Tuning a minibinder against a bacterial aldoketomutase

The surface this minibinder covered on its target, a bacterial aldoketomutase, was mostly beta sheet. Leucine, methionine and phenylalanine side chains formed a nonpolar patch, with charged and polar groups around it and an exposed strand along one edge. The 88-residue binder laid its first helix across the sheet and paired its first strand with that edge. All structures and binding effects described here were computed, not measured.

Target sequence: MKFLWTTIYVTHLDESIAFYTELVGLKLLRRFAAGPGMELAFLGNGVEGETTVELLADSSQSAVQHGDFVSLGFAVESLDAMLETVKSKNIPVHSGPIETPASKFFTVKDPNGLSVQFFQAK

Starting binder: SEQRLRALRRAFALALARIANENLPLDDDNLDDLERQILELARRFPELFEGGNSIEFRLEDEDGDDVIVFTISRDDDGEVEIERRRRQ

Modelled complex:
């Protein structure tokens, strides 16, 4: 069994694309519009043809609530550098940083309230 | 119900985008295959086309110069039909 992608329902597509490409470092592969109020973007990790994150904006919903039920993890080379980056972008740290003997990590919220964890293995 | 119809619209939108992504590059042969696959998919979602509703599916061509538009609707006999155009 191979994990393929996650699909994230979002309120505003452009803001979500910016978060996952500019902060997280994913690549925009392709955008679509699929009927009234329905827009999509497929984001990849740099491997040709591989989608990692699918974004769906449905304007028939006025708000999207992800709660604390889902969290996405992304590996970073330097957690300290990522902490400086989120501070410079005025993105609040939601939890952490936490350090263990093997790792350090912290969490932010994406533009839709979805938890995103940045993780550095030691 | 409205909630069920919303779920169908989302499922249809995701399927459209995935079929398009499976038919790259968007040359004429692959666009013909994509059009056929879209029509077959749309026949499984008849509720989306009731009441004279139509759906436009839009994506950029390989060069990013043009927008390719598929319009899916019902004809006068109630059959799902599809039309493709290139918009510059």
């Amino acid at each position: 069994m191979k994990f393929l992608w996650t699909t994230i329902y979002v309120t505003h597509l452009d803001e979500s694309i910016a978060f996952y490409t500019e902060l997280v470092g994913l690549k925009l592969l392709r955008r679509f519009a699929a009927g009234p109020g329905m827009e999509l973007a497929f984001l990849g990790n740099g491997v040709e043809g591989e989608t990692t994150v699918e974004l769906l904006a449905d304007s028939s919903q006025s708000a999207v609530q992800h709660g604390d039920f889902v969290s996405l993890g992304f590996a970073v080379e330097s957690l300290d550098a990522m902490l400086e980056t989120v501070k410079s972008k005025n993105i609040p740290v939601h939890s952490g940083p936490i350090e263990t003997p093997a790792s350090k990590f912290f969490t932010v919220k994406d533009p839709n309230g979805l938890s995103v964890q940045f993780f550095q293995a030691k | 119900s409205e909630q069920r119809l919303r779920a169908l619209r989302r499922a249809f939108a995701l399927a459209l985008a995935r079929i398009a992504n499976e038919n790259l590059p968007l040359d004429d042969d692959n666009l013909d295959d994509l059009e056929r696959q879209i029509l077959e998919l749309a026949r499984r979602f008849p509720e989306l086309f009731e009441g004279g509703n139509s759906i436009e599916f839009r994506l950029e061509d390989e060069d990013g110069d043009d927008v390719i538009v598929f319009t899916i609707s019902r004809d006068d006999d109630g059959e799902v039909e599809i039309e493709r155009r290139r918009r510059q």

A script chose the substitutions, all in the binder, and applied each set to the best design so far.

The first step made R6N, R10K, A13N and A20L in the helix. Arg6 had hydrogen-bonded to target Ser60, while Arg10 lay across target Tyr9, Met38 and Leu56 and formed a salt bridge with Asp58. Ala13 rested on target Met38, and Ala20 grazed target Phe32. The variant was predicted to bind far worse. It had no reliable pose, so the cause was uncertain, though lysine may have kept the charge of Arg10 without matching its hydrogen bonding.

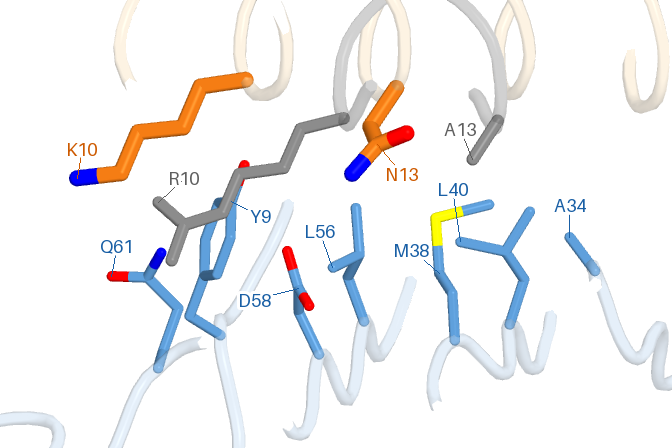
R10K and A13N near target Tyr9, Met38 and Asp58, with old side chains gray, new ones orange and target residues blue. In every panel, a dashed line is a polar contact in that particular model; the text follows the consensus of the predictions, so the two can differ.

Next came R9L, A13S, L26Q and D61N. Ala13 sat on target Met38, which Arg9 only brushed, while Leu26 in a loop and Asp61 in the strand just reached target Arg30. Predicted binding was about the same, and the starting design stayed. Leu9 settled against target Pro36 and Met38, Ser13 kept the alanine's contact, and Gln26 made no lasting one. Position 13 apparently tolerated a small polar side chain.

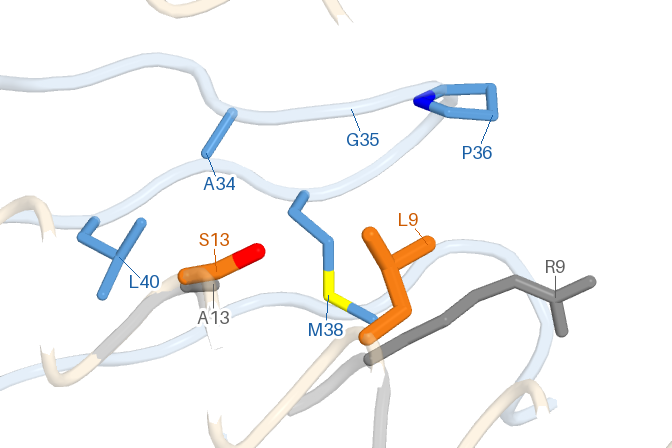
A13S and R9L beside target Pro36, Met38 and Leu40.

R6W, R10F, A13G and R58Q replaced the helix arginines that reached target Ser60 and Asp58, the alanine on target Met38, and a strand arginine paired with target Ala33. The set was computed to be strongly unfavorable, and the binder could not be placed with confidence. Phenylalanine cannot form a salt bridge and glycine tends to loosen helices, so either could have contributed.

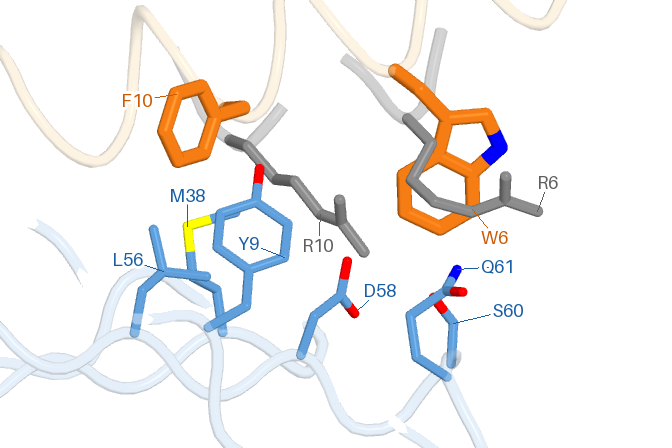
R10F and R6W with target Tyr9, Asp58, Ser60 and Gln61.

Farther along the helix were R18Q and N21D. Arg18 had lain against target Trp5 and Phe42 while forming a salt bridge with Glu54, and Asn21 also touched target Phe42. This variant was predicted to bind worse. Gln18 hardly reached the arginine's partners, and binder Leu14 lost contact with target Thr7. Asp21 gained a salt bridge to target Arg30, which seemingly did not repay those losses.

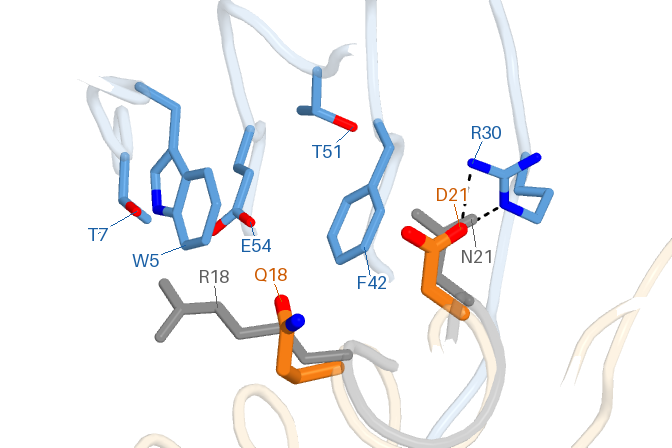
R18Q and N21D among target Trp5, Arg30, Phe42 and Glu54.

The fifth step combined L24P, R58E and L59I. Loop residue Leu24 had leaned on target Arg30, Arg58 shared a backbone hydrogen bond with target Ala33, and Leu59 touched target Phe32. The result was predicted to bind better and became the best design so far. Pro24 drew back from target Arg30, Glu58 preserved the pairing, and Ile59 met both Arg30 and Phe32 of the target. New hydrogen bonds joined binder Asn21 to target Thr51 and the backbones of binder Glu60 and target Arg31. Isoleucine suits beta strands and may have improved the pairing, but its effect was not isolated.

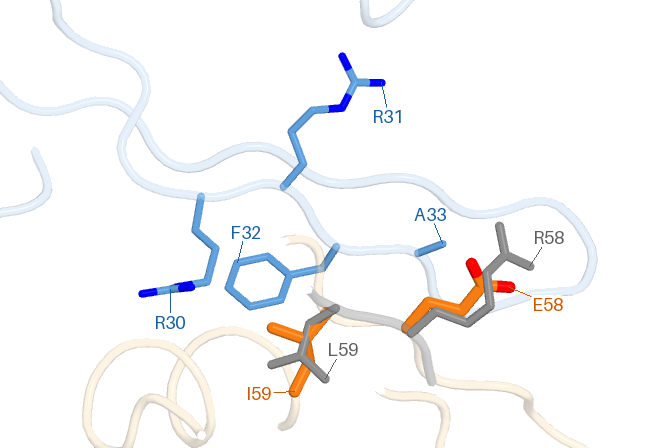
R58E and L59I along target Arg30 through Ala33.

P24I, E56S, E60M and D61E followed. Pro24 and Asp61 had skimmed target Arg30, and Glu56 and Glu60 made backbone hydrogen bonds to target Gly35 and Arg31. The computed effect was neutral, so none was kept. Ile24 touched target Arg30, Glu61 formed a salt bridge with it, and Met60 stretched over target Arg31 through Ala33. Both backbone bonds survived, suggesting that the main chain mattered more than the side chain at positions 56 and 60.

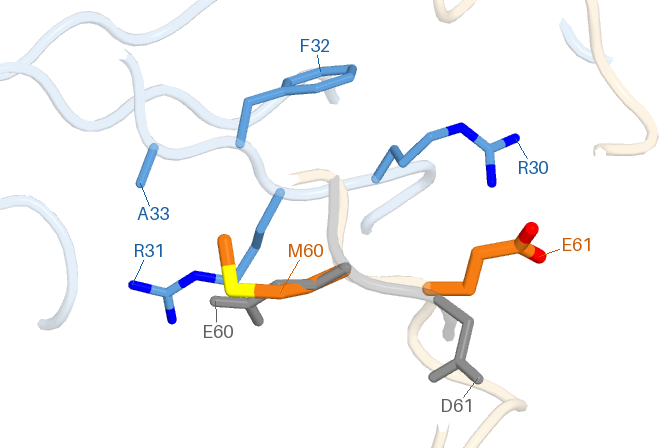
E60M and D61E beside target Arg30, Arg31, Phe32 and Ala33.

R18E and F57V altered the arginine bridging to target Glu54 and the strand phenylalanine resting on target Phe32 and Ala34. Binding was predicted to be much worse, and no trustworthy pose emerged. Charge repulsion from target Glu54 and the loss of a broad aromatic contact were both plausible causes.

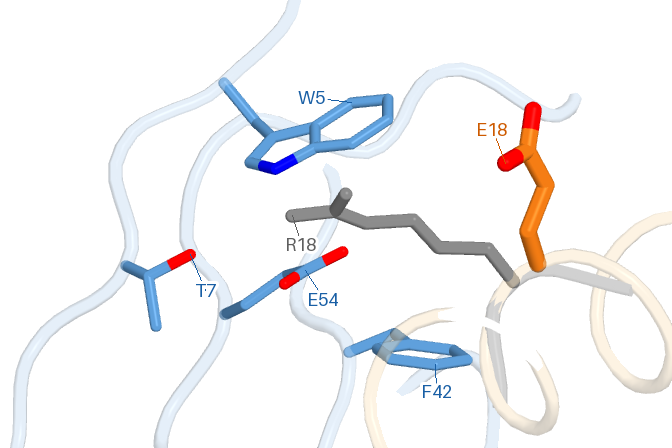
R18E near target Trp5, Phe42 and Glu54.

The eighth step paired R9E with F57Y. Arg9 now lay on target Met38, and Phe57 on target Phe32 and Ala34. The pair was computed to be highly unfavorable, leaving the binder's position uncertain. The tyrosine hydroxyl may have fitted poorly in a nonpolar spot, but the charge reversal could equally have been responsible.

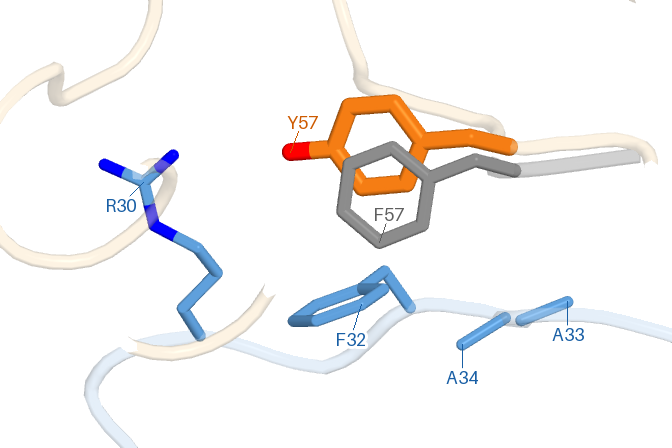
F57Y next to target Phe32 and Ala34.

A11D, I59F and E60P changed a helix alanine with no regular partner, the isoleucine on target Arg30 and Phe32, and the glutamate paired with target Arg31. This design was predicted to bind far worse and gave no dependable complex. Proline lacks the backbone NH used in strand pairing, and phenylalanine may have been too bulky.

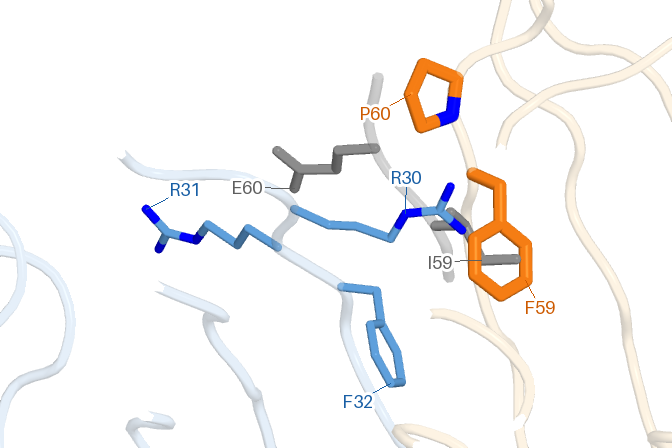
I59F and E60P opposite target Arg30, Arg31 and Phe32.

A17L, F57L and I59W replaced three residues that all touched target Phe32, with Ala17 also meeting target Phe42. Together they were computed to be very unfavorable. Without a credible pose, crowding could only be inferred: positions 17 and 59 both grew considerably where the proteins already met.

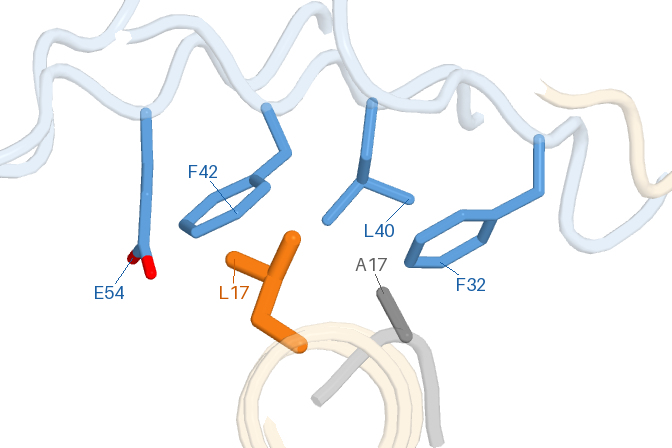
A17L among target Phe32, Leu40 and Phe42.

Step eleven tried P24E and D66E. Pro24 had only grazed target Arg30, and Asp66, in the second strand, had no stable contact. Predicted binding hardly moved, and neither substitution was retained. Glu24 formed a salt bridge with target Arg30, while binder Asn21 lost its hydrogen bond to target Thr51. Ion pairs at a rim compete with water, which may explain why this one brought no net gain.

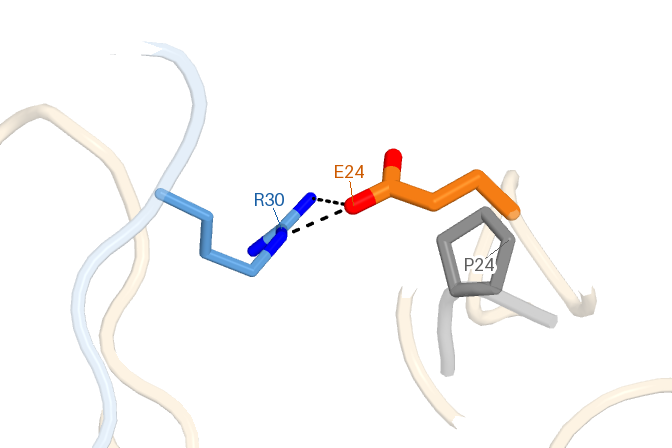
P24E beside target Arg30.

L14V and E58F involved the helix leucine nestled against target Thr7, Leu40 and Leu56 and the strand residue paired with target Ala33. The variant was predicted to bind much worse. Phe58 kept the same contacts as the glutamate, whereas Val14 scarcely reached the sheet. Lost nonpolar packing from the shorter side chain was the likelier cause, although the two were not tested apart.

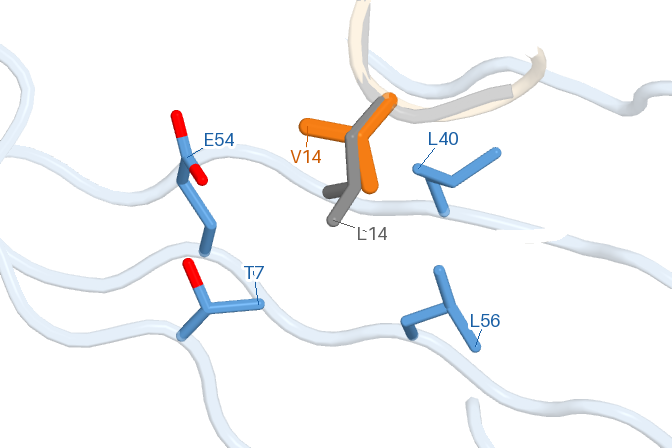
L14V over target Thr7, Leu40 and Leu56.

L14I and F57D changed that same leucine and the phenylalanine on target Phe32 and Ala34. The computed effect was strongly unfavorable, with no convincing pose. Aspartate would put a charge against a nonpolar surface, and isoleucine, branching closer to the backbone, may not have reproduced leucine's fit.

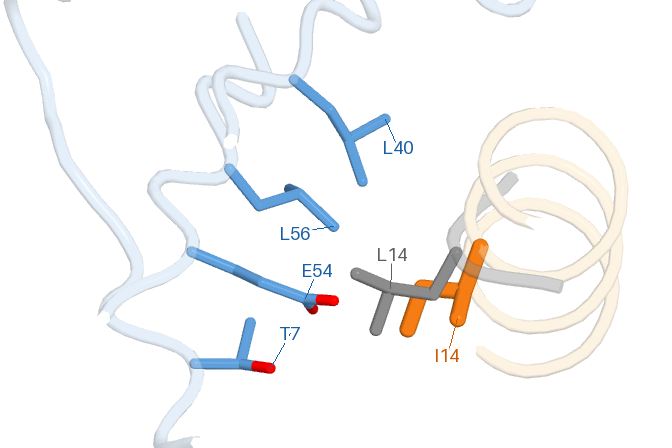
L14I with target Thr7, Leu40, Glu54 and Leu56.

A11Q and I19Q affected two helix residues with no persistent target contact. This design was predicted to bind better, and both substitutions were carried forward. Neither glutamine engaged the target, but binder Arg9 gained a hydrogen bond to the backbone of target Ala34, and binder Ala13 settled onto target Met38 and Leu40. The benefit was presumably indirect, and the contacts did not show how it arose.

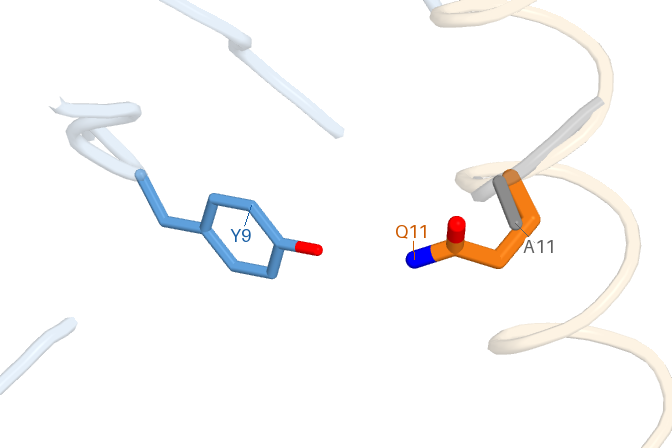
A11Q shown with target Tyr9.

The next set was Q11M, R18T, E58N and I59E. Gln11 had no partner, Arg18 bridged to target Glu54, Glu58 paired with target Ala33, and Ile59 covered target Arg30 and Phe32. The prediction was far worse binding, and the pose was unreliable. Removing the salt bridge while placing a charge beside target Phe32 may have undermined both helix and strand.

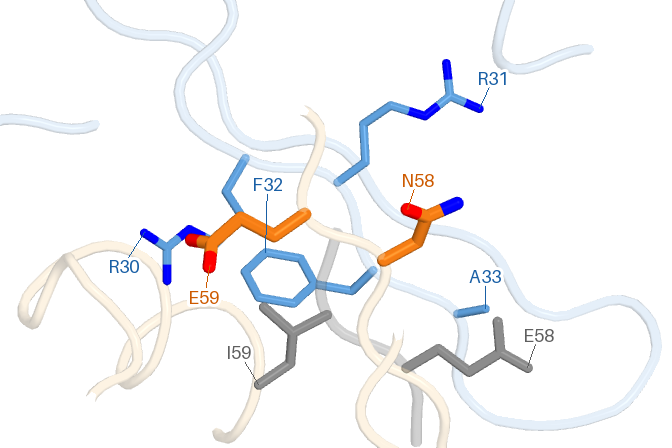
E58N and I59E near target Arg30 through Ala33, with the variant laid onto the earlier design's pose.

R9L, A13V and R18N all fell in the helix. Arg9 had bonded to target Ala34, Ala13 touched target Met38 and Leu40, and Arg18 engaged target Trp5, Phe42 and Glu54. These were computed to be highly unfavorable. Leu9 kept contact with target Met38, Val13 traded target Leu40 for Ala34, and Asn18 reached only target Trp5. Since R9L had appeared in a neutral set, suspicion fell on the lost salt bridge or the bulkier valine.

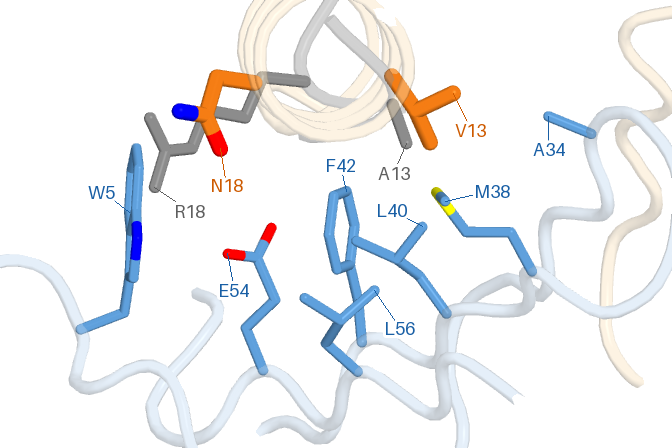
R18N and A13V with target Trp5, Met38, Leu40 and Glu54.

Step seventeen made E22Q, L26F, E62T and E79V. In the loops, Leu26 lay against target Arg30 and Glu62 brushed target Leu29. Glu22 in the helix and Glu79 in the third strand had no regular partners. The combination was predicted to bind better and became the best design so far. Phe26 rested on target Arg30, Thr62 just reached it, and binder Pro24 gained contact with target Glu48. An aromatic ring can interact well with arginine, but removing three negative charges may also have helped.

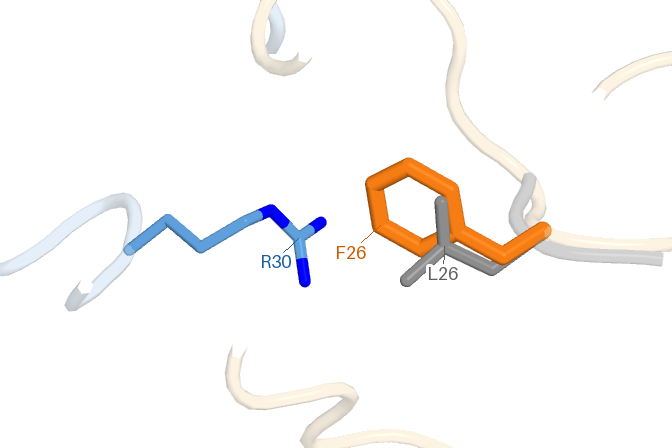
L26F beside target Arg30.

A13S, P24T, I55L and E56P came next. Ala13 had touched target Met38 and Leu40, Pro24 met target Glu48, Ile55 skimmed target Ala34 and Gly35, and Glu56 paired with that glycine. Computed binding was essentially unchanged, and the set was dropped. Ser13 and Leu55 kept their predecessors' contacts, and Thr24 only grazed target Arg30. Even Pro56 retained the backbone hydrogen bond, presumably because this position supplied the carbonyl oxygen.

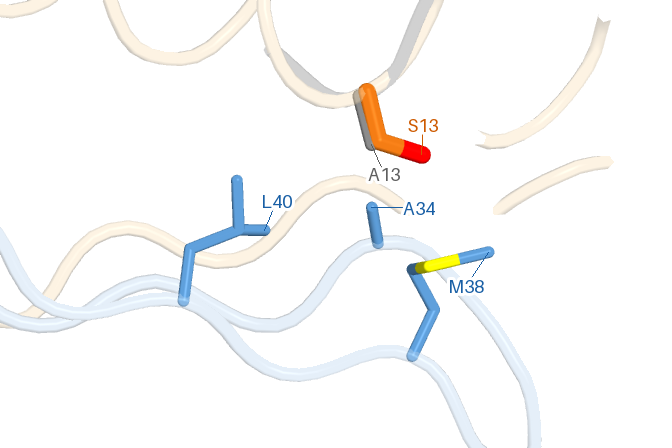
A13S near target Ala34, Met38 and Leu40.

R9K, R10E, L14K and A17N changed the helix's contact face. Arg9 had bonded to target Ala34 and Arg10 to target Asp58 and Gln61, while Leu14 covered target Thr7, Leu40 and Leu56, and Ala17 target Phe32 and Phe42. The variant was predicted to bind worse, and its pose shifted. Lys14 formed a salt bridge with target Glu54 while binder Arg18 lost its own, Asn17 hydrogen-bonded to target Arg30, and Glu10 touched only target Leu56. The new polar contacts apparently could not replace the original packing and salt bridges.

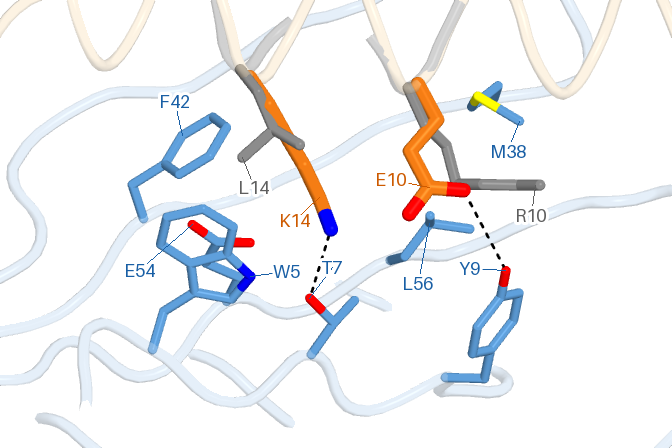
R10E and L14K with target Thr7, Glu54 and Leu56, the old binder laid onto the new pose.

The best design overall came from step seventeen. It carried A11Q, I19Q, E22Q, L24P, L26F, R58E, L59I, E62T and E79V, had a confidently modelled interface, and was predicted to bind far better than the start.

Final binder: SEQRLRALRRQFALALARQANQNPPFDDDNLDDLERQILELARRFPELFEGGNSIEFEIEDTDGDDVIVFTISRDDDGVVEIERRRRQ

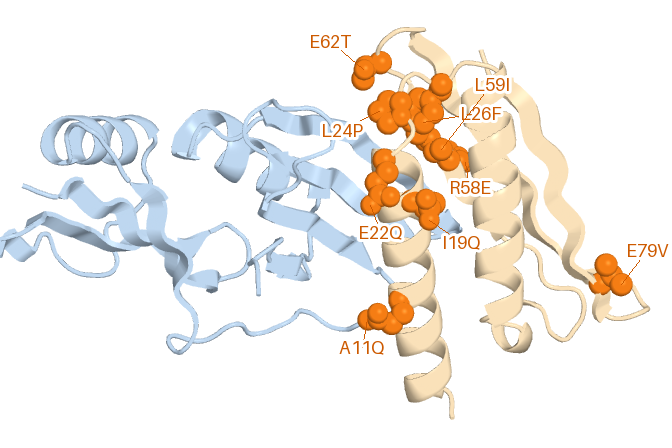
The final complex, with the target pale blue, the binder pale orange and side chains that differ from the start as orange spheres.

Because substitutions came in groups, the preferences of individual positions remained inferences. On the binder's helix, the predictions favored a nonpolar center flanked by arginines: Leu14 on target Leu40 and Leu56, Arg10 reaching target Asp58, and Arg18 reaching target Glu54. Between them they favored small side chains, alanine or serine at 13 and alanine at 17. On the strand, they favored backbone pairing through positions 56, 58 and 60, where side chains had some freedom, with Phe57 and Ile59 against target Phe32. Phenylalanine at loop position 26 appeared to suit target Arg30.

The predictions went against designs that replaced Arg10, Leu14, Arg18 or Phe57, enlarged position 17, went beyond serine in size at 13, or put an aromatic ring or a charge at 59. Proline was tolerated at 56 but was suspect at 60, and no design that added a salt bridge to target Arg30 was predicted to bind better.